# Antibody Fv variants against a Glaciecola histidine kinase domain

The starting design was an antibody Fv modelled against the helices of a Glaciecola protein containing a histidine kinase dimerisation/phosphoacceptor domain. All structures and effects on binding here were computed, and none was measured in a laboratory.

Target: MNSLQQRVHDIRKPLNTISMQAELIKILSHANDTSLKVEEASNKIIFSAKHCSDLLQDLYEEIECLAAKPSASSKDR

Starting design: VH: EVQLQQSGPELVKPGASVKMSCKASGYTLTNSYSHWVKQKPGQGLEWIGYINPSSGYTKYNEKFKGKATLTSDKSSSTAYMELSSLASEDSAVYYCAREDYLTNKLYWGQGTLVTVSA VL: NIMMTQSPSSLAVSAGEKVTMSCKSSQSLFNGLLGKIFLAWYQQKPGQSPKLLIYWASKRESGVPDRFTGSGSGTDFTLTISSVQAEDLAVYYCHQEGRRMTFGGGTKLEIK

This is the structural model for those sequences.
């Protein structure tokens, strides 16, 4: 599949955003008059971290649901 | 200040689809979830789902899977909801709401009235 | 998924009286990352969209009169209106903040 692989891909998007914004902050730290840009990049990191946390909770709930159900979906479906 | 403007009321026939919009001003929509909520006359608030406009990720209340489709357009700061296969039980006011991720405050649109009438 | 249960479903009081309404959640609403309780109270007057009164269980939103007080922790929460006024005619909703917007069924307040 499958839905778990899709969850992993979904989580990587905000992780990539966090990395890119952190690299941007590093670049901005070497320049003057960038406080608004640093704040904007920081806000994107914080929101992306919230989104990661939400997606991990979604993944956790999906795993709990699969563990509670005795039948696995047939792969022929 | 965040302001959410929703599209105008819709009068539609059973079986049709409707697509409504919610435009944010004063903020970019891309740094918050855009939620949608249903309220039938004299009844409570029922969460439909959210979209994260920055990633396109959607999460739906199970009750509304197959009924509602959430999309967004980053360039216009607009979120959309399409309701399909409309029936009388779909007649309601539909709100969009944006969540401030720092304070968890919700900013609400004025609502879009959908009336399904033969 | 978190369930939110409000009581009573409706009540009627005279102006000046104290009103207390309850909200119970099926799980703790404490967010350890922010150190806050993710419970909010909304007021919806007839014909209007919901208006925020209380967030983080007890923090009053700017412009909300002092007569509105939120309290509680864990899974049990209360909204109190110390001296009800005519303009307080509304339905009051508790709401779990965050990923899923879960609302209680509402408490309708009428003024005799």
């Amino acid at each position: 599949m499958n839905s778990l692989q899709q969850r992993v891909h979904d989580i990587r998007k905000p992780l990539n955003t966090i990395s890119m914004q952190a690299e941007l902050i590093k670049i901005l730290s070497h320049a003057n008059d960038t406080s608004l840009k640093v704040e904007e990049a920081s806000n994107k990191i914080i929101f992306s971290a919230k989104h990661c946390s939400d997606l991990l909770q979604d993944l956790y709930e999906e795993i709990e649901c699969l563990a509670a159900k005795p039948s696995a979906s047939s792969k022929d479906r | 200040e965040v302001q959410l403007q929703q599209s105008g009321p819709e009068l539609v026939k059973p079986g049709a689809s409707v697509k409504m919009s919610c435009k944010a001003s004063g903020y970019t929509l891309t740094n918050s979830y855009s939620h949608w909520v249903k309220q039938k006359p004299g009844q409570g608030l029922e969460w439909i789902g959210y979209i994260n406009p920055s990633s396109g990720y959607t999460k739906y209340n199970e009750k509304f899977k197959g009924k509602a489709t959430l999309t967004s357009d980053k360039s216009s700061s607009t979120a959309y909801m399409e309701l399909s296969s409309l029936a009388s039980e779909d007649s309601a006011v539909y709100y969009c709401a944006r969540e401030d991720y720092l304070t968890n405050k919700l900013y609400w649109g004025q609502g879009t009235l959908v009336t399904v009438s033969a | 998924n978190i369930m939110m249960t409000q009581s009573p479903s409706s009540l009627a009081v005279s102006a000046g009286e104290k009103v207390t309404m309850s909200c119970k959640s099926s799980q703790s609403l404490f967010n350890g990352l922010l150190g806050k309780i993710f419970l909010a109270w909304y007021q919806q007057k007839p014909g209007q969209s919901p208006k925020l009164l209380i967030y983080w269980a007890s923090k009053r939103e700017s412009g909300v009169p002092d007569r509105f007080t939120g309290s509680g922790s864990g899974t049990d929460f209360t909204l109190t209106i110390s001296s009800v006024q005519a303009e307080d005619l509304a339905v009051y909703y508790c709401h779990q903040e965050g990923r899923r917007m879960t609302f209680g069924g509402g408490t309708k307040l009428e003024i005799k």

H: and L: mark the binder's heavy and light chains, each numbered sequentially; residues without a prefix belong to the target.

The heavy chain made most of the contacts. H:Tyr33 and H:Asn52 lay against Phe47 and His51, H:Tyr57 reached Asp10 and Leu55, and H:Tyr101 sat among Asn43, Ile46, Phe47 and Lys50. H:Lys59 and L:Arg99 formed salt bridges with an acidic stretch around Asp58. Each variant was built on the parent sequence, meaning the best design up to that point.

## Around His51 and the acidic stretch

Carrying H:p.Ser32Thr and H:p.Tyr57Leu, the binder formed a weaker predicted interaction than the parent sequence. No reliable pose emerged. In CDR-H2, H:Tyr57 had packed against Asp10, His51 and Leu55 and hydrogen-bonded to Asp58. Leucine lacks that reach and hydroxyl, which may have mattered more than the change at H:Ser32, a residue that only grazed Phe47.

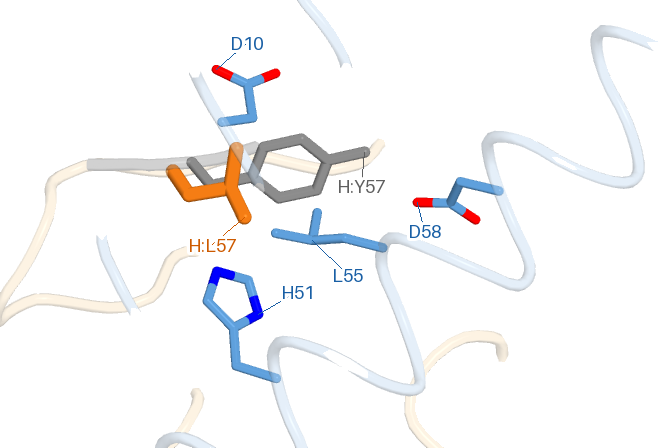
H:p.Tyr57Leu overlaid on the parent pose near Asp10, His51, Leu55 and Asp58, with the old side chain gray, the new one orange and target residues blue. The close-ups each come from a single predicted structure, whose polar contacts are dashed; some don't hold up in repeat predictions, and the text doesn't count them.

The variant with H:p.Asn104Asp and L:p.Arg99Ser was predicted to be a far weaker binder. It could not be placed with confidence. Serine cannot replace the salt bridges from L:Arg99, in CDR-L3, to Asp58 and Glu61. H:Asn104 had no stable contact, but aspartate there added negative charge against an already acidic partner.

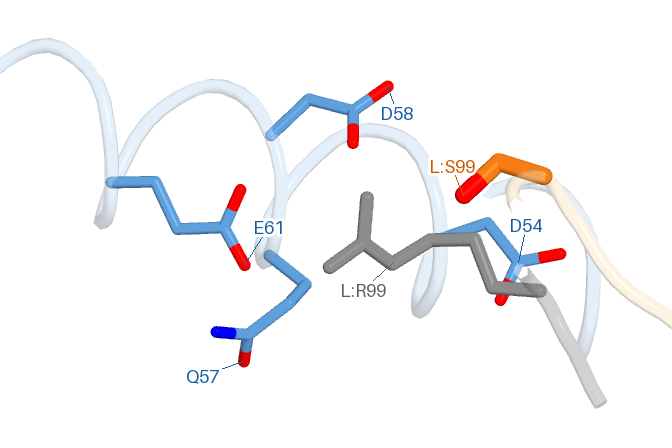
L:p.Arg99Ser beside Asp54, Gln57, Asp58 and Glu61.

Predicted affinity for the variant with H:p.Tyr33Ile and L:p.Arg100Lys fell sharply. Its pose was unresolved. H:Tyr33, in CDR-H1, had packed on Phe47 and hydrogen-bonded to His51 and Asp54, bonds that isoleucine cannot make. This seemed the likelier cause, since L:Arg100 hardly reached Glu61 and lysine kept its charge.

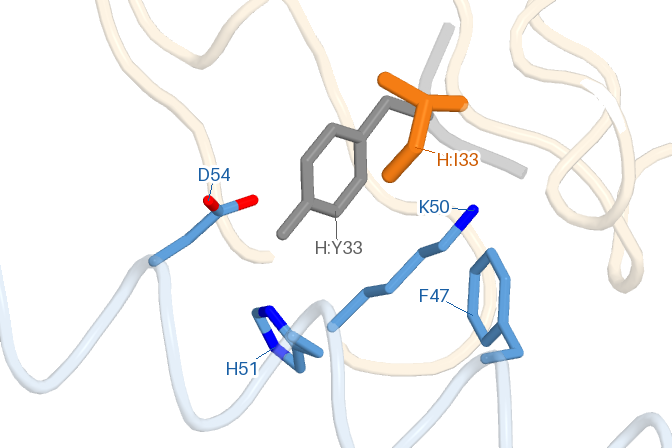
H:p.Tyr33Ile beside Phe47, Lys50, His51 and Asp54.

Incorporating H:p.Asn52Gln and L:p.Gly98Asp reduced predicted affinity. Without a dependable pose, the cause was uncertain. Glutamine may have been too long for the place H:Asn52 held against Phe47 and His51, or replacing the flexible, non-contacting L:Gly98 may have disturbed CDR-L3.

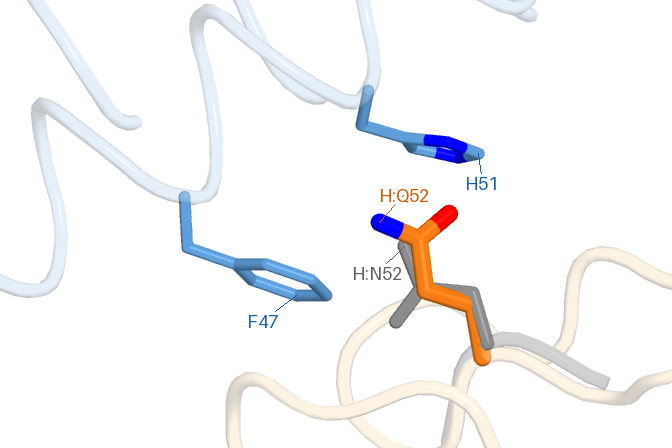
H:p.Asn52Gln overlaid on the parent pose near Phe47 and His51.

## CDR-H2 and its neighbours

H:p.Ser55Phe with L:p.Leu34Phe yielded a binder predicted to grip the target more firmly. H:Phe55 traded serine's hydrogen bond to His51 for packing against Lys13, Pro14, Thr17 and His51. In CDR-L1, L:Phe34 reached Lys50, where leucine had made no lasting contact, and H:Tyr33 also gained packing there. Either ring could have helped by burying more surface. This variant became the parent sequence.

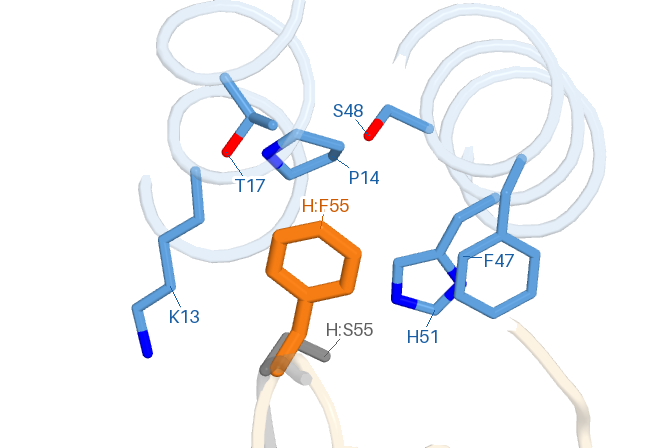
H:p.Ser55Phe among Lys13, Pro14, Thr17, Phe47, Ser48 and His51.

Carrying H:p.Asn52Asp and H:p.Phe55Tyr, the binder formed a much weaker predicted interaction. No trustworthy pose was found. Aspartate put a charge where H:Asn52 had met Phe47 and His51, and tyrosine added a hydroxyl to the ring packed near Pro14. Both groups can be costly to bury.

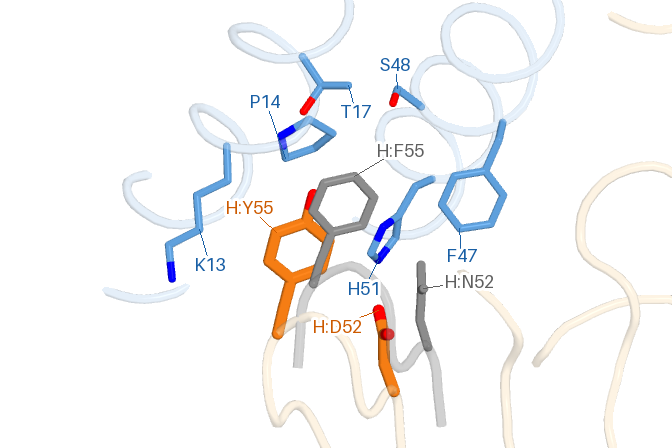
H:p.Phe55Tyr and H:p.Asn52Asp near Lys13, Pro14, Thr17, Phe47, Ser48 and His51.

The variant with H:p.Phe55Trp and H:p.Tyr57Trp was modelled as a far weaker binder. Its placement was uncertain. Both original rings had rested on His51, so the larger indoles may have crowded each other or the target.

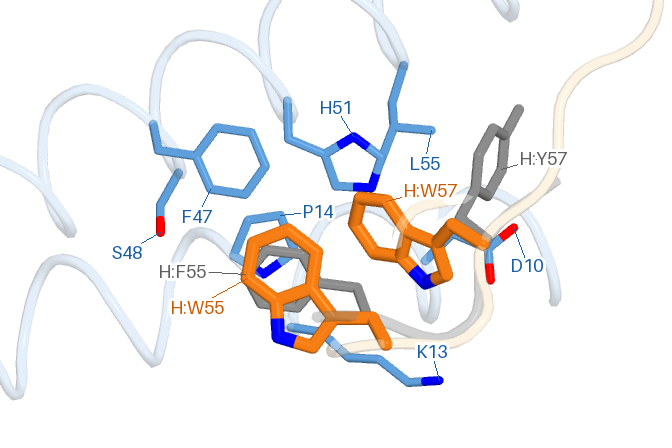
H:p.Phe55Trp and H:p.Tyr57Trp overlaid on the parent pose near Asp10, Lys13, Pro14, His51 and Leu55.

Predicted affinity for the variant with H:p.Asn31Ser and H:p.Tyr57Pro dropped steeply. No convincing pose emerged. Proline removed the ring that had spanned Asp10, His51 and Leu55 and may have bent the loop, while serine offered less to Phe47 than H:Asn31 had.

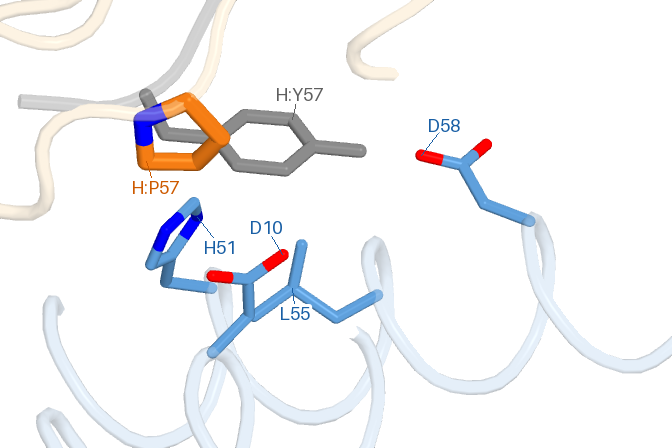
H:p.Tyr57Pro overlaid on the parent pose near Asp10, His51, Leu55 and Asp58.

Incorporating H:p.Tyr50His and H:p.Lys59His lowered predicted affinity. H:Tyr50's marginal contact with His51 disappeared, and H:His59 hydrogen-bonded to Asp58, against which lysine had packed. H:Phe55 gained packing on Phe47, as did L:Phe34 on Ile46. The contacts did not explain the decline, though losing a positive charge near the acidic stretch may have contributed.

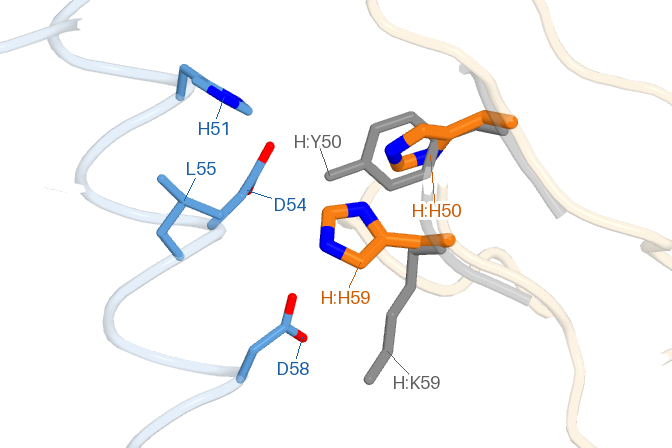
H:p.Lys59His and H:p.Tyr50His near His51, Asp54, Leu55 and Asp58.

## The face around Phe47

H:p.Tyr101Phe yielded a binder predicted to hold the target more tightly. This CDR-H3 ring stayed on Asn43, Ile46 and Phe47 but lost its hydrogen bond to Asn43 and its contact with Lys50. The hydroxyl was apparently dispensable on this largely nonpolar patch. The mutation joined the parent sequence.

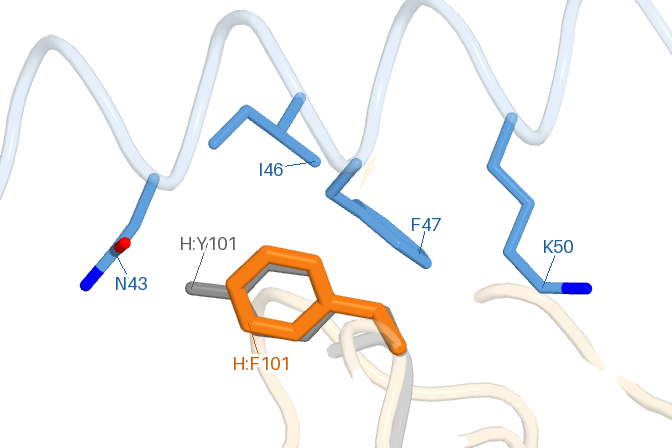
H:p.Tyr101Phe beside Asn43, Ile46, Phe47 and Lys50.

Carrying H:p.Asn31Asp and H:p.Ser54Leu, the binder roughly matched the parent sequence in predicted binding. H:Leu54 packed on Phe47, which serine had only brushed, but H:Asp31 loosened from that ring. Packing of H:Leu102 on Ile46 and L:Phe34 on Lys50 also lapsed. Gains and losses may have cancelled, and neither mutation was kept.

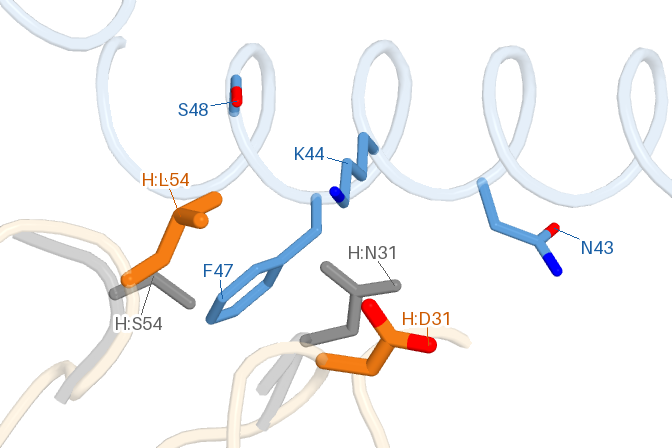
H:p.Asn31Asp and H:p.Ser54Leu near Asn43, Lys44, Phe47 and Ser48.

The variant with H:p.Ser54Leu and L:p.Leu33Phe was predicted to be the stronger binder. H:Leu54 now covered Lys44 as well as Phe47. L:Phe33 kept leucine's contacts with Ala49 and Ser53 and added Lys50. Both plausibly exploited the nonpolar stems of these lysines, though their contributions could not be separated. Both entered the parent sequence.

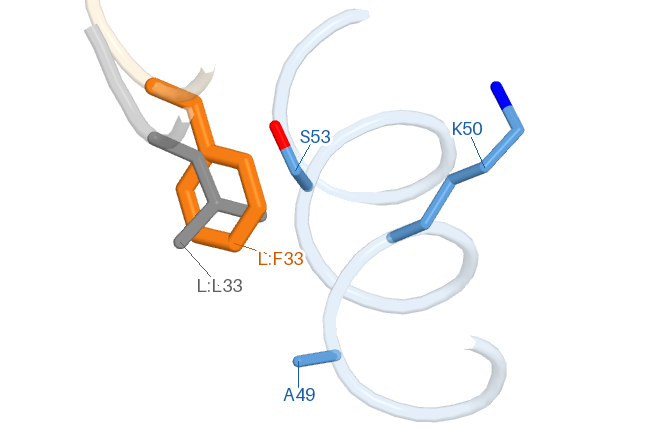
L:p.Leu33Phe beside Ala49, Lys50 and Ser53.

Predicted affinity for the H:p.Ser34Met variant stayed about the same. Neither side chain made steady contact with the target. Elsewhere, H:Lys59 gained a salt bridge to Asp58 while L:Arg99 lost a hydrogen bond to the Asp54 backbone. The mutation was not kept.

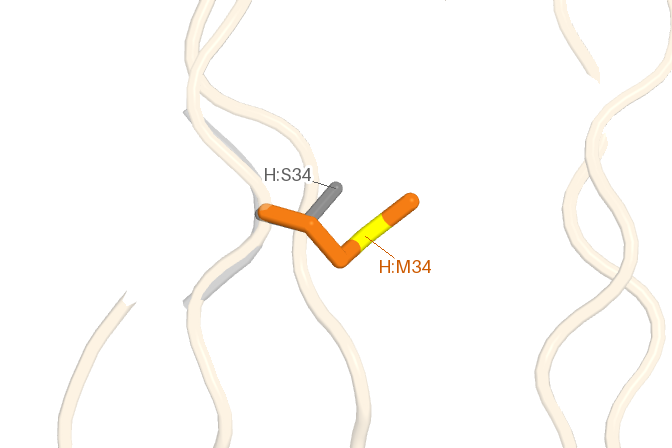
H:p.Ser34Met, with no target residue close enough to draw.

Incorporating H:p.Phe101Tyr and H:p.Leu102Arg left predicted affinity essentially unaltered. Tyrosine recovered its Asn43 hydrogen bond and Lys50 contact, arginine gave up leucine's packing on Ile46, and L:Arg99 lost its backbone bond. Phenylalanine's earlier advantage therefore seemed to depend on context. The parent sequence stood.

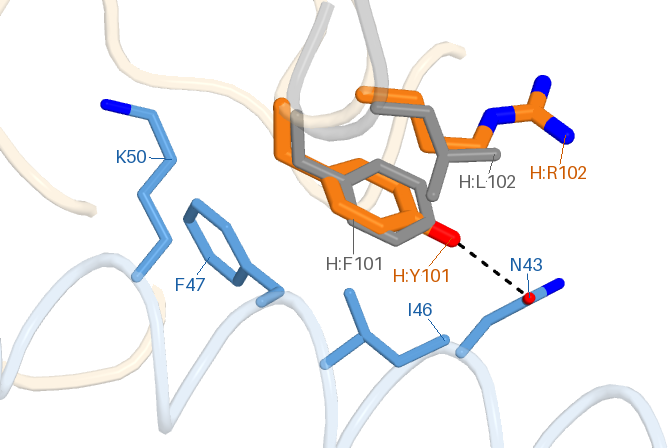
H:p.Phe101Tyr and H:p.Leu102Arg near Asn43, Ile46, Phe47 and Lys50.

H:p.Asn52Ser with H:p.Leu102Arg yielded a binder predicted to grip about as firmly as the parent sequence, which was retained. Serine lost the His51 hydrogen bond and only skimmed Phe47, where H:Phe55 gained packing. H:Arg102 again left Ile46, and the H:Tyr33 contact with Lys50 and the L:Arg99 backbone bond were lost. Small size and neutrality at H:52 may have mattered more than its hydrogen bond.

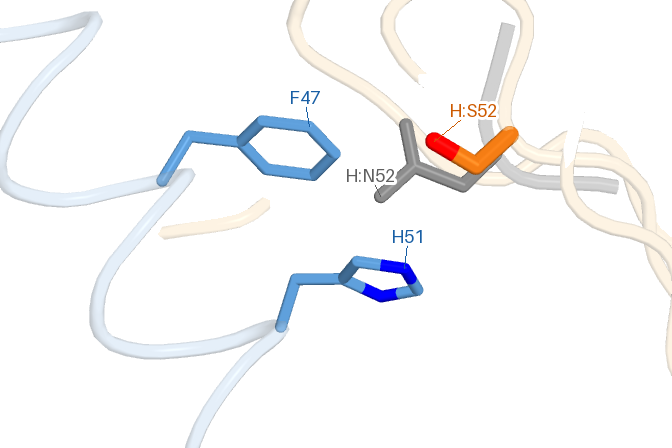
H:p.Asn52Ser beside Phe47 and His51.

Carrying H:p.Phe101Leu, the binder formed a far weaker predicted interaction. Leucine still touched Asn43, Ile46 and Phe47. H:Leu54 left Lys44 and L:Arg99 lost its backbone bond, while H:Lys59 bridged to Asp58 and H:Asn104 bonded to Lys50. These shifts hardly explained so large a drop, suggesting that the patch needed a flat aromatic ring.

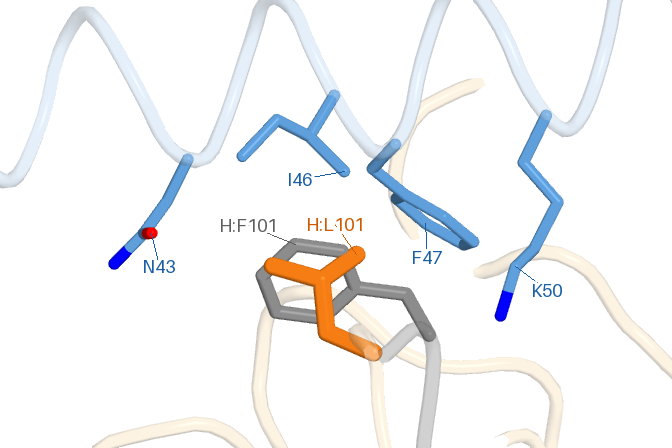
H:p.Phe101Leu beside Asn43, Ile46, Phe47 and Lys50.

## Asp54, Asp58 and Glu61

The variant with H:p.Lys59Ser and L:p.Arg99Thr was predicted to be the weaker binder. L:Thr99 kept only packing on Asp54, losing arginine's backbone bond, Gln57 contact and salt bridges to Asp58 and Glu61. H:Ser59 lost lysine's faint contact with Asp58. H:Glu99 also came close to the like-charged Asp54, so poorer charge complementarity was the likely cause.

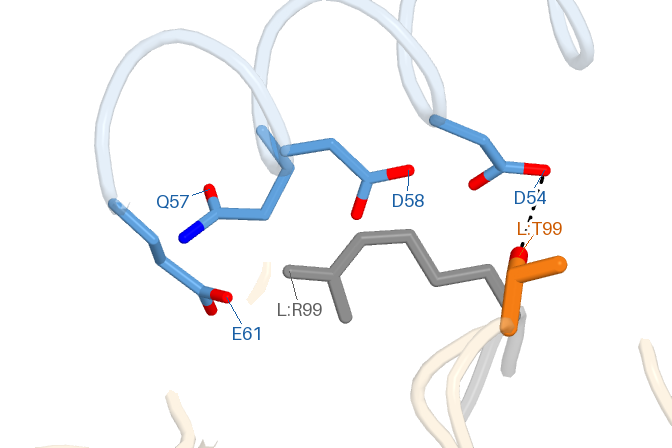
L:p.Arg99Thr beside Asp54, Gln57, Asp58 and Glu61.

## What the target favored

The best design carried H:p.Ser54Leu, H:p.Ser55Phe, H:p.Tyr101Phe, L:p.Leu33Phe and L:p.Leu34Phe. It was predicted to bind far better than the starting design, with moderate confidence in the modelled interface.

Final design: VH: EVQLQQSGPELVKPGASVKMSCKASGYTLTNSYSHWVKQKPGQGLEWIGYINPLFGYTKYNEKFKGKATLTSDKSSSTAYMELSSLASEDSAVYYCAREDFLTNKLYWGQGTLVTVSA VL: NIMMTQSPSSLAVSAGEKVTMSCKSSQSLFNGFFGKIFLAWYQQKPGQSPKLLIYWASKRESGVPDRFTGSGSGTDFTLTISSVQAEDLAVYYCHQEGRRMTFGGGTKLEIK

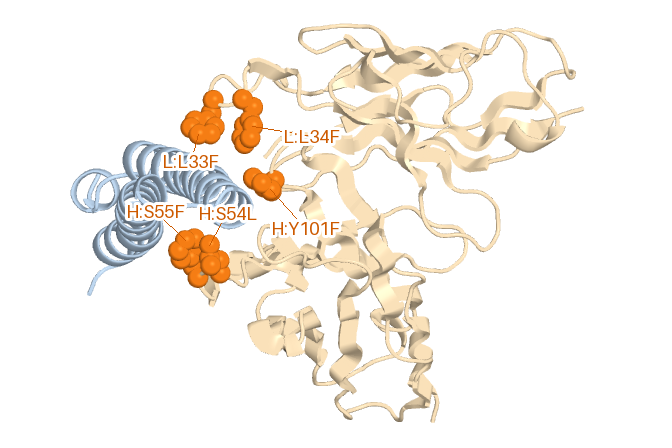
The final complex, with the target pale blue, the binder pale orange and the side chains that differ from the start as orange spheres.

The predictions favored broad nonpolar packing. The clearest requirement was an aromatic ring at H:101 against Asn43, Ile46 and Phe47, with phenylalanine preferred and tyrosine workable. Mutations gained in pairs supported phenylalanine at H:55 near Pro14 and His51, leucine at H:54 over Lys44 and Phe47, and phenylalanines at L:33 and L:34 along Lys50, which also formed a salt bridge with H:Glu99.

They also favored keeping H:Tyr33 for its bonds to His51 and Asp54, H:Tyr57 against Asp10 and Leu55, a small neutral residue at H:52, and positive charge facing Asp58 and Glu61, particularly L:Arg99. H:34 and H:102 appeared tolerant of change.

The predictions argued against leucine at H:101. On evidence from paired mutations only, they also disfavored replacing the tyrosines at H:33 and H:57, enlarging H:Phe55, putting glutamine or aspartate at H:52, and removing positive charge opposite the acidic stretch.